The target is immunity protein 42 of a polymorphic toxin system from Flavobacterium.

Target sequence: MIIGNKETFAVELTIDENNPKMGYAKLWLQNIFLGTNEDLIYLNGYLIYLIDELLNSKKINLEVEKLTKIEIFNLLKSSLKKRSDYAIIGSTFTDDFEIYSYSKNDDLFVLWKLNGHNDIIFSDLEKYGNEIQFACISQKEVEQIKEKTLEIIKLSI

Starting minibinder sequence: MTEEEREERREKLEEKAPRIKRHYARKVALIESGELSPRTEKRVIKNAEHAIEDLKEVQELLRQLAQ

Folding the sequences together gives this model.
Amino acid sequence: MIIGNKETFAVELTIDENNPKMGYAKLWLQNIFLGTNEDLIYLNGYLIYLIDELLNSKKINLEVEKLTKIEIFNLLKSSLKKRSDYAIIGSTFTDDFEIYSYSKNDDLFVLWKLNGHNDIIFSDLEKYGNEIQFACISQKEVEQIKEKTLEIIKLSI
Amino acid sequence: MTEEEREERREKLEEKAPRIKRHYARKVALIESGELSPRTEKRVIKNAEHAIEDLKEVQELLRQLAQ
């Protein structure tokens, strides 16, 4: 099932028939999907947690509007720590992606790319390119889609 | 479910469990490094807690298939 609008923000969700706490999911950001729906995951912890990670994106105060998506990606990746504060902490269904996000005003900005083709075990990722993806999504819309998704997960249990 | 469907599901879950364990181990190693900001450390801890719940659910499904 699709919750939301693929052109802006959506969750693609299939709840497992044998354990409704688990399922398959991916996100859609401006018509480009993120994650694989071929990995069975704990929905409340992994899917909802990923959406919360986006909603809690670190604010950026730098002027990034003049930068290319490649320049922004490298800026967000840059860190003296083991993980940038802009890095999204994912789960097993997003392990094949390198993901960064920041917030500015009422928008969430997400940048991601697939990490290498040689280690891909999921068929939905076989033709996924390795270029940097970029999406701008409304924080309010993401909050609304999270609440709808969580309601559906809770009603299945 | 057919015997073939049951066996395929068991094999997928048996492959999934080690992936969750490796995911958890990576998060613990990050926490123990002491090289995360306080903000990111809290997020990694929460993620590791969710990995434990994921593993519990996978192990329960494996137990059910063994019956």
């Amino acid at each position: 099932m699709i919750i939301g609008n693929k052109e802006t923000f959506a969750v693609e969700l299939t709840i497992d028939e044998n354990n409704p706490k688990m399922g398959y999911a991916k996100l859609w950001l401006q018509n480009i999907f993120l994650g694989t729906n071929e990995d069975l995951i704990y929905l409340n912890g992994y899917l909802i947690y990923l959406i919360d990670e986006l909603l809690n994106s670190k604010k950026i105060n730098l002027e990034v509007e003049k930068l290319t998506k490649i320049e922004i990606f490298n800026l967000l990746k840059s860190s003296l720590k083991k993980r940038s504060d802009y890095a999204i902490i994912g789960s097993t269904f997003t392990d094949d992606f390198e993901i960064y996000s920041y917030s500015k005003n009422d928008d969430l900005f997400v940048l991601w790319k697939l990490n290498g083709h040689n280690d891909i075990i999921f068929s939905d990722l076989e033709k996924y390119g390795n270029e940097i993806q970029f999406a701008c999504i409304s924080q309010k819309e993401v909050e609304q889609i999270k609440e709808k998704t969580l309601e559906i997960i809770k009603l299945s249990i | 479910m057919t015997e073939e469907e049951r066996e395929e599901r068991r094999e997928k879950l048996e492959e999934k469990a080690p992936r969750i364990k490796r995911h958890y181990a990576r998060k613990v190693a990050l926490i123990e490094s002491g090289e995360l900001s306080p903000r990111t450390e809290k997020r990694v801890i929460k993620n590791a807690e969710h990995a434990i719940e994921d593993l519990k659910e996978v192990q329960e499904l494996l137990r059910q298939l063994a019956q």

All structures and mutation effects described here are computed predictions, not measurements.

## Variant 1

Is binding gained or reduced with K16W and T40R?

Prediction: Reduced, by a lot. In the starting binder, Lys16 in helix 1 forms a salt bridge with target Asp39 and hydrogen bonds to Thr92 and the Leu40 backbone. Binder Thr40, in helix 2, hydrogen bonds to target Asp85 and rests against Arg83. The bulkier replacements may crowd these sites, but the variant has no reliable bound structure to show which is responsible. The starting design remains the running best.

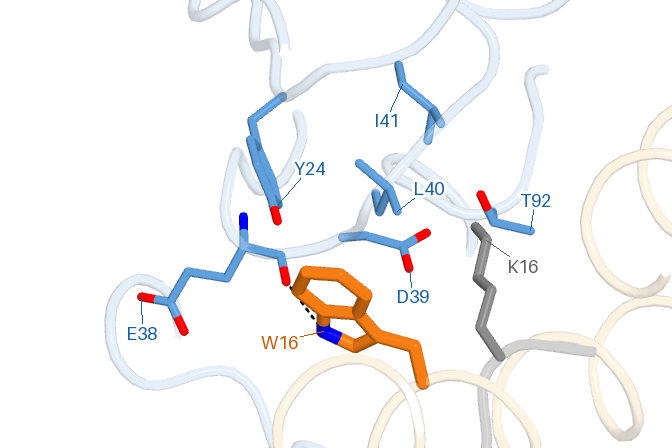
K16W, with the old side chain gray, the new one orange, and target residues including Asp39, Leu40 and Thr92 blue. These views use one predicted model apiece and draw its polar contacts as dashes; only those that persist from model to model count as bonds in the text.

## Variant 2

Would the R19E and R43P variant bind the target less well than the running best?

Prediction: Yes, far less well. Binder Arg19, in helix 1, pairs with target Asp39, which glutamate would tend to repel. Binder Arg43, in helix 2, reaches target Glu53, Ile89 and the backbones of Asp85 and Ala87. Proline cannot replace that network and may distort the helix. These explanations are tentative, since no dependable binding arrangement emerges.

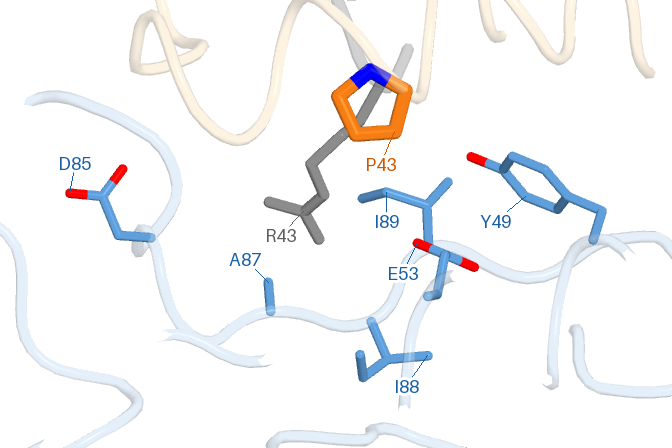
R43P with target Tyr49, Glu53, Asp85, Ala87 and Ile89.

## Variant 3

How would binding shift if the binder took on L36K and L61F?

Prediction: It would likely weaken sharply. Leu36, in the binder's connecting loop, lies against target Arg83. Lysine only grazes target Ser84, and neighboring binder Glu35 loses its backbone hydrogen bond to target Lys82. In helix 2, binder Phe61 keeps leucine's contact with target Asn19 and adds Asn18, so the disturbed loop seems the likelier cause.

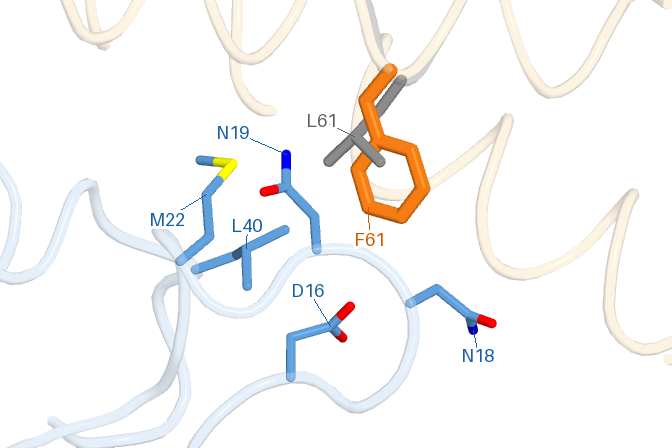
L61F with target Asn18, Asn19 and Met22.

## Variant 4

Would you expect L13Q and K27R to loosen this binder's hold on the target?

Prediction: Yes, it loosens greatly. Both mutations are in helix 1. Binder position 13 only brushes target Leu40 before and after. Binder Arg27 turns a marginal contact into a hydrogen bond to the target's Ile89 backbone and a salt bridge with Asp95, while binder Leu61 leaves target Asn19. These contacts hardly explain the drop; losing a hydrophobic leucine might unsettle the binder's own fold.

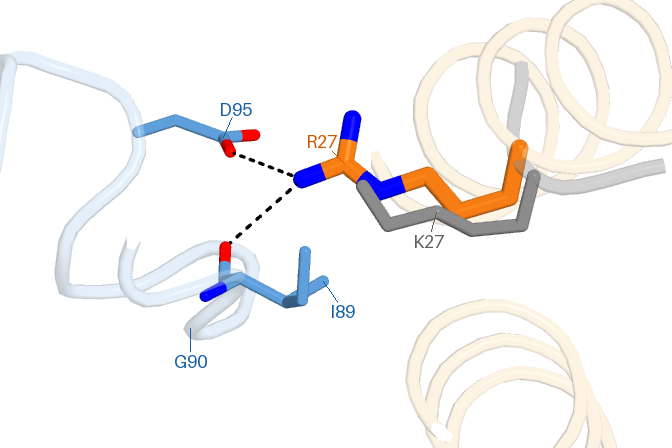
K27R with target Ile89, Gly90 and Asp95.

## Variant 5

Gain, loss or no change from R39Q and E53Q?

Prediction: Essentially no change. In helix 2, binder Gln39 gives up arginine's contacts with target Lys58 and the Asn56 backbone, suggesting that they are dispensable. Binder Gln53 sits against target Tyr42 as glutamate does, a contact that apparently needs no charge. Neither mutation is kept.

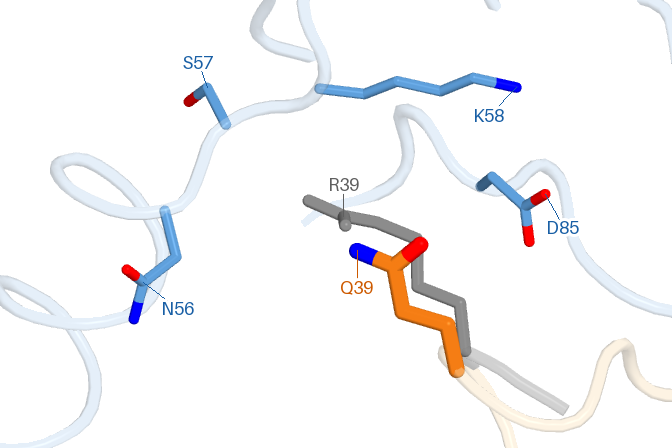
R39Q with target Asn56, Lys58 and Asp85.

## Variant 6

How do D54A and E57Q rate as modifications to binding?

Prediction: Beneficial, most likely. In helix 2, binder Ala54 loses aspartate's hydrogen bond to the target's Tyr42 backbone but still nestles against Tyr42 and Tyr46. Binder Gln57 keeps contact with target Asn19 and Met22, while the salt bridge to Lys21 becomes simple packing. Removing a charge beside two aromatic rings may lower the cost of shedding water, although neither mutation is tested alone. Both enter the running best.

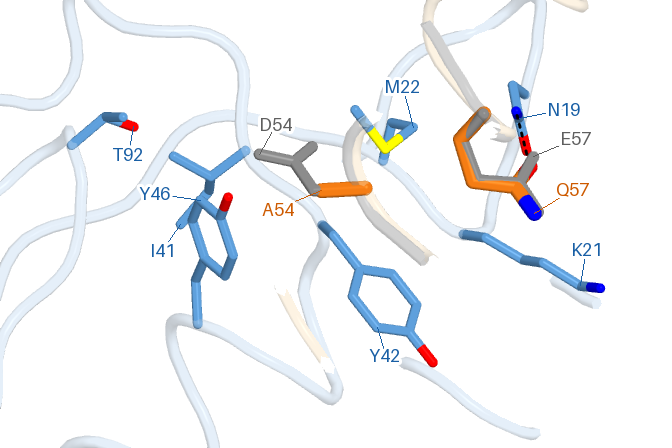
D54A and E57Q with target Asn19, Lys21, Met22, Tyr42 and Tyr46.

## Variant 7

Is binding gained or reduced with T40N and R43K?

Prediction: Neither; it is about the same. Binder Lys43 still touches target Ile89 but lacks arginine's polar network. Binder Asn40 trades threonine's hydrogen bond to target Asp85 for bonds to the Arg83 and Ser84 backbones, and binder Glu35 gains a salt bridge with target Lys82. The gains may offset the losses. The running best stands.

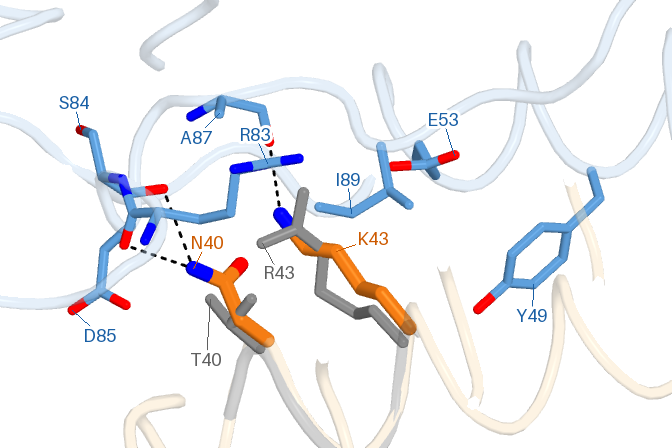
T40N and R43K with target Glu53, Arg83, Ser84, Asp85 and Ile89.

## Variant 8

Would the R19A and E35D variant bind the target less well than the running best?

Prediction: No, about as well. Binder Ala19 loses arginine's links to target Asp39 and the Thr92 backbone, so these appear nonessential. In the loop, binder Asp35 preserves the backbone hydrogen bond to target Lys82 and lies against both Lys81 and Lys82, suitable neighbors for an acid. The pair is not carried forward.

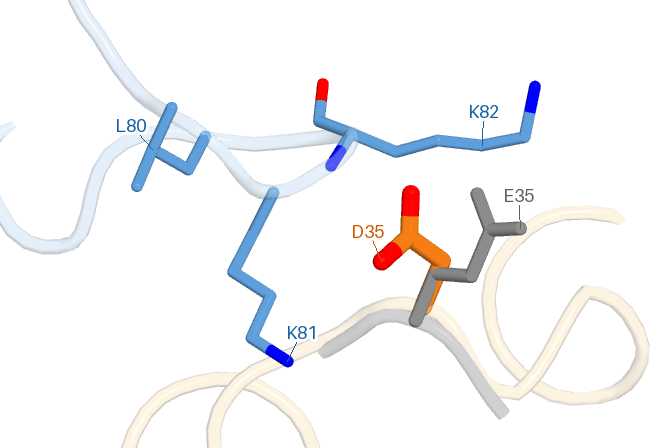
E35D with target Leu80, Lys81 and Lys82.

## Variant 9

How would binding shift if the binder took on K16V and N47M?

Prediction: It would probably strengthen. In helix 2, binder Asn47 touches target Tyr49 and Ile89; methionine keeps both and adds Tyr46 and Ser91. Its flexible, nonpolar chain plausibly suits this largely hydrophobic patch. Binder Val16 gives up lysine's salt bridge and hydrogen bonds, while nearby Lys12 gains a hydrogen bond to target Tyr24. Either mutation could contribute, and both join the running best.

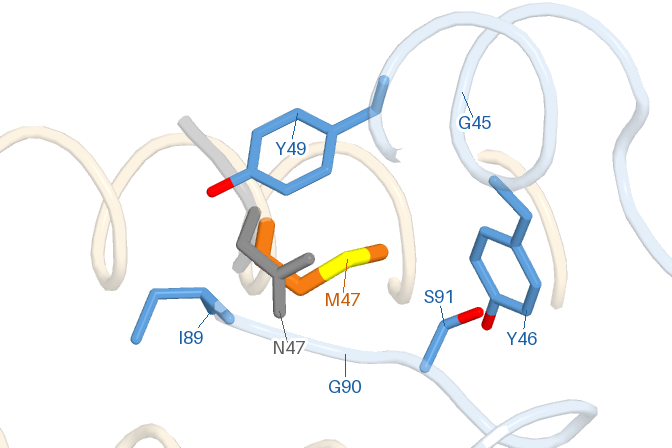
N47M with target Tyr46, Tyr49, Ile89 and Ser91.

## Variant 10

Would you expect R26E and A54D to loosen this binder's hold on the target?

Prediction: Yes, it loosens greatly. Binder Arg26, in helix 1, forms a salt bridge with target Asp95. Glutamate puts a like charge there instead, although binder Arg22 picks up the pairing. Binder Asp54 hydrogen bonds to target Tyr46 and the Tyr42 backbone, but returns a charge to that aromatic site. Both acids may be costly.

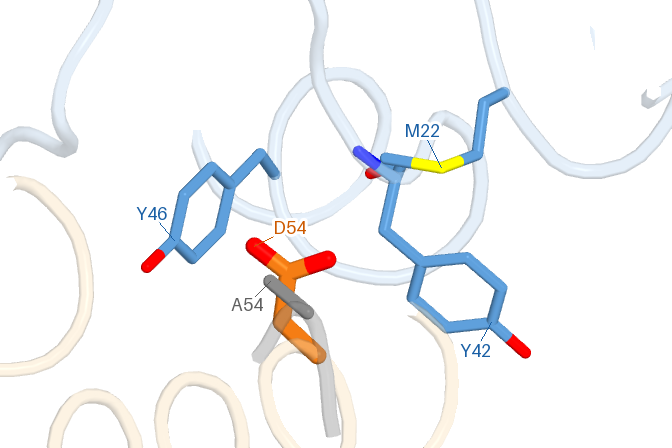
A54D with target Met22, Tyr42 and Tyr46.

## Variant 11

Gain, loss or no change from E35L and R43K?

Prediction: Loss. Binder Leu35 retains glutamate's contacts with target Lys82. Binder Lys43 keeps the links to target Glu53 and Ala87 but loses those to Tyr49, Asp85 and Ile89, and binder Met47 slips off target Tyr46. Lysine has fewer hydrogen bond donors than arginine, which may matter more here without the accompanying Asn40 of variant 7.

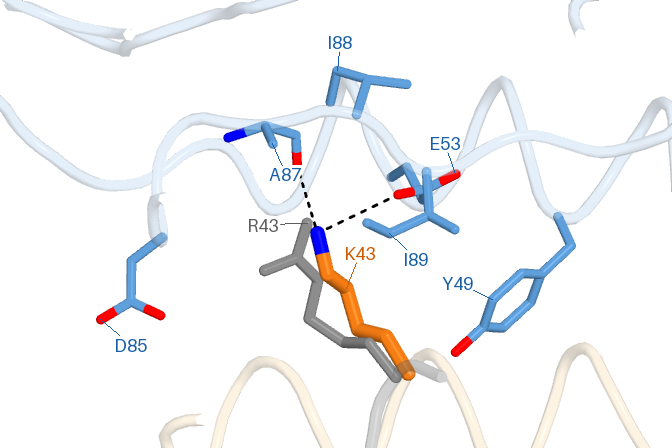
R43K with target Tyr49, Glu53, Asp85, Ala87 and Ile89.

## Variant 12

How do R43K and V44S rate as modifications to binding?

Prediction: Harmful, most likely. Binder Lys43 reaches target Ile89 and the Ala87 backbone but loses arginine's other links, including the Glu53 salt bridge. Next to it, binder Val44 packs against target Ile89, which the small, polar serine scarcely reaches. Thinning polar and hydrophobic contacts together could explain the decline.

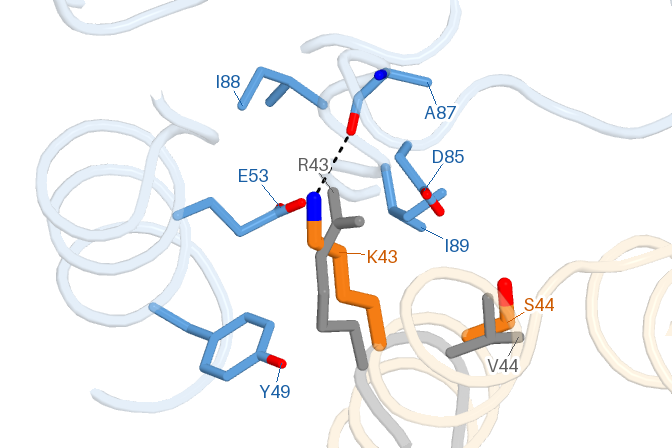
R43K and V44S with target Glu53, Ala87 and Ile89.

## Variant 13

Is binding gained or reduced with T40N and H50N?

Prediction: Neither; it is roughly unchanged. Binder Asn40 keeps the hydrogen bond to target Asp85 and adds others to the Arg83 and Ser84 backbones. In helix 2, binder His50 lies against target Tyr42, Gly45, Tyr46 and Tyr49. The smaller asparagine loses Tyr49 but bonds to the Gly45 backbone. The exchanges appear to balance, and neither mutation is kept.

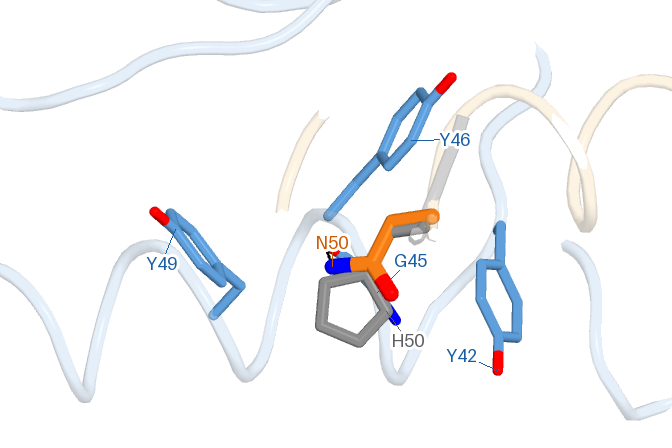
H50N with target Tyr42, Gly45, Tyr46 and Tyr49.

## Variant 14

Would the R26K and R39Y variant bind the target less well than the running best?

Prediction: No, about as well. Binder Lys26 preserves the salt bridge with target Asp95, suggesting that either positive side chain serves. Binder Tyr39 keeps arginine's contacts with target Asn56 and Lys58 and adds Asp85, another sign of a tolerant position. The running best stays as it is.

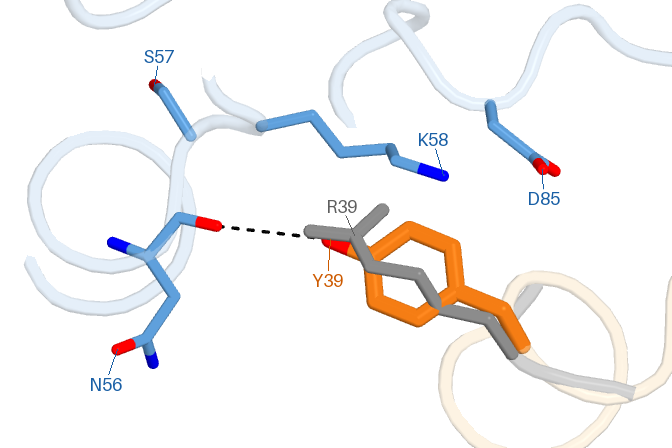
R39Y with target Asn56, Lys58 and Asp85.

## Variant 15

How would binding shift if the binder took on E35G and A51S?

Prediction: It would probably not shift. Binder Gly35 loses glutamate's packing against target Lys82 but retains the hydrogen bond between their backbones, which needs no side chain. Binder position 51, in helix 2, only skims target Tyr46 as either alanine or serine. Neither mutation is adopted.

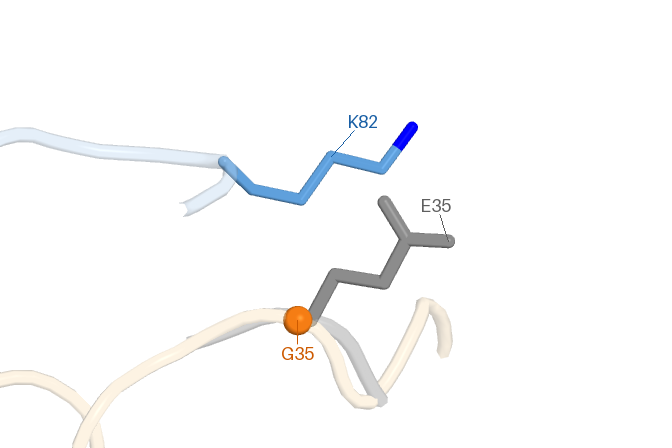
E35G with target Lys82.

## Variant 16

Would you expect K12T and R26F to loosen this binder's hold on the target?

Prediction: Yes, it loosens. Binder Thr12 appears too short to keep lysine's hydrogen bond and packing with target Tyr24. Uncharged binder Phe26 loses the salt bridge to target Asp95 and merely grazes Arg83. Variant 14 sheds the Tyr24 contacts with little predicted effect, so the missing salt bridge is the likelier cause.

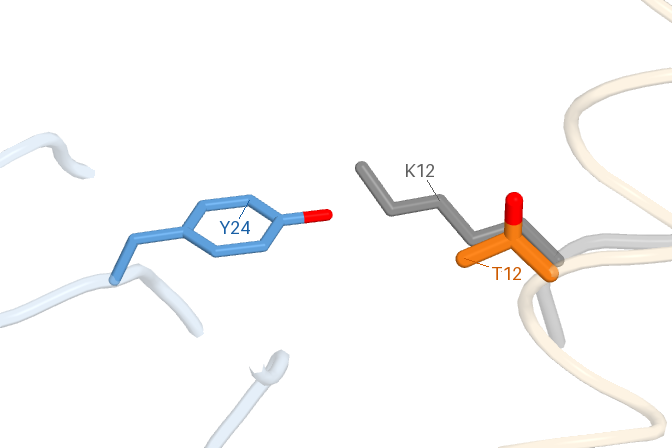
K12T with target Tyr24.

## Variant 17

Gain, loss or no change from E35R and Q57K?

Prediction: A large loss. Binder Glu35 lies against target Lys82, while binder Gln57 hydrogen bonds to target Asn19 and touches Met22, close to Lys21. Both mutations would therefore bring positive charge toward a target lysine. Repulsion is plausible, but the variant cannot be placed on the target with confidence.

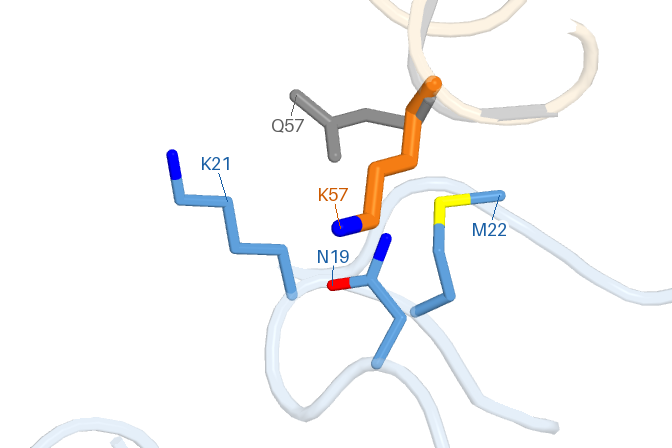
Q57K, with the variant laid onto the earlier design's pose, beside target Asn19, Lys21 and Met22.

## Variant 18

How do M47L and A54T rate as modifications to binding?

Prediction: Very harmful, most likely. Binder Met47 fits among target Tyr46, Tyr49, Ile89 and Ser91, and binder Ala54 against target Tyr42 and Tyr46. Leucine is branched and has less reach than methionine, while threonine is bulkier and more polar than alanine. Either could spoil the fit, though there is no trustworthy modelled complex to confirm this.

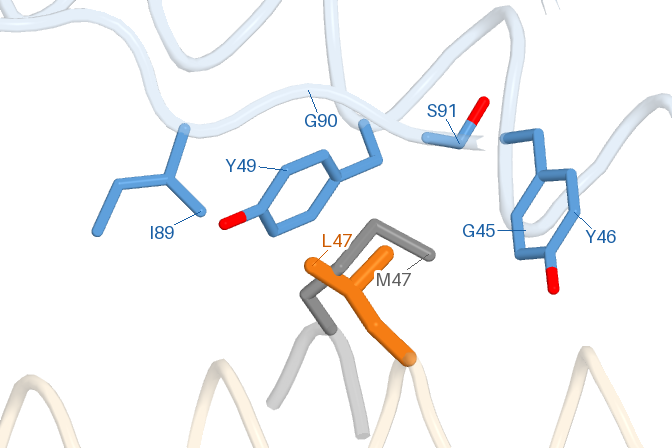
M47L with target Tyr46, Tyr49, Ile89 and Ser91.

## What the predictions favor

The overall best is variant 9, carrying K16V, N47M, D54A and E57Q. It has a confidently modelled interface and is predicted to bind far better than the starting design.

Final sequence: MTEEEREERREKLEEVAPRIKRHYARKVALIESGELSPRTEKRVIKMAEHAIEALKQVQELLRQLAQ

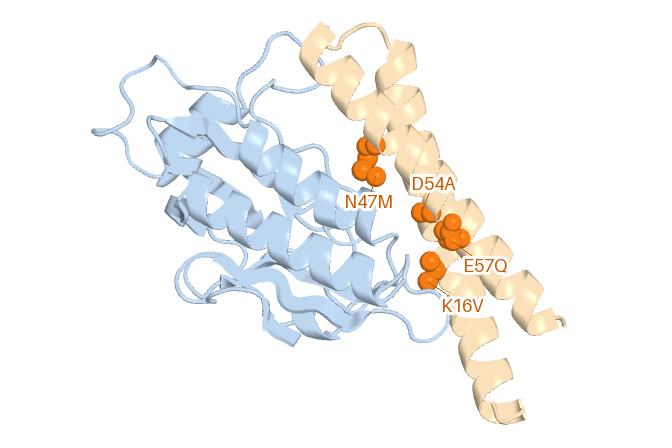
The final complex, with the target pale blue, the binder pale orange and side chains that differ from the start as orange spheres.

The predictions favor a binder whose second helix fits closely against target Tyr42, Tyr46, Tyr49 and Ile89. On the binder, that means hydrophobic Val44, flexible Met47, histidine or asparagine at 50, and small Ala54, followed by neutral, polar Gln57 near target Asn19. Because the mutations come in pairs, these individual preferences are inferences.

Around that patch, they favor a positive charge at binder position 26 for target Asp95, and arginine at 43 for target Glu53 and the backbones of Asp85 and Ala87. The binder's loop region fares best with Leu36 against target Arg83 and a compact hydrogen bonding residue at 40. Binder positions 39, 51 and 53 tolerate the substitutions tried, and 35 accepts aspartate or glycine.

The predictions argue against acids at binder positions 19, 26 and 54, new positive charges at 35, 36, 40 and 57, tryptophan at 16, proline at 43, and the pairs L13Q with K27R and M47L with A54T. Matching shape and charge appears to matter more to this target than simply adding polar contacts.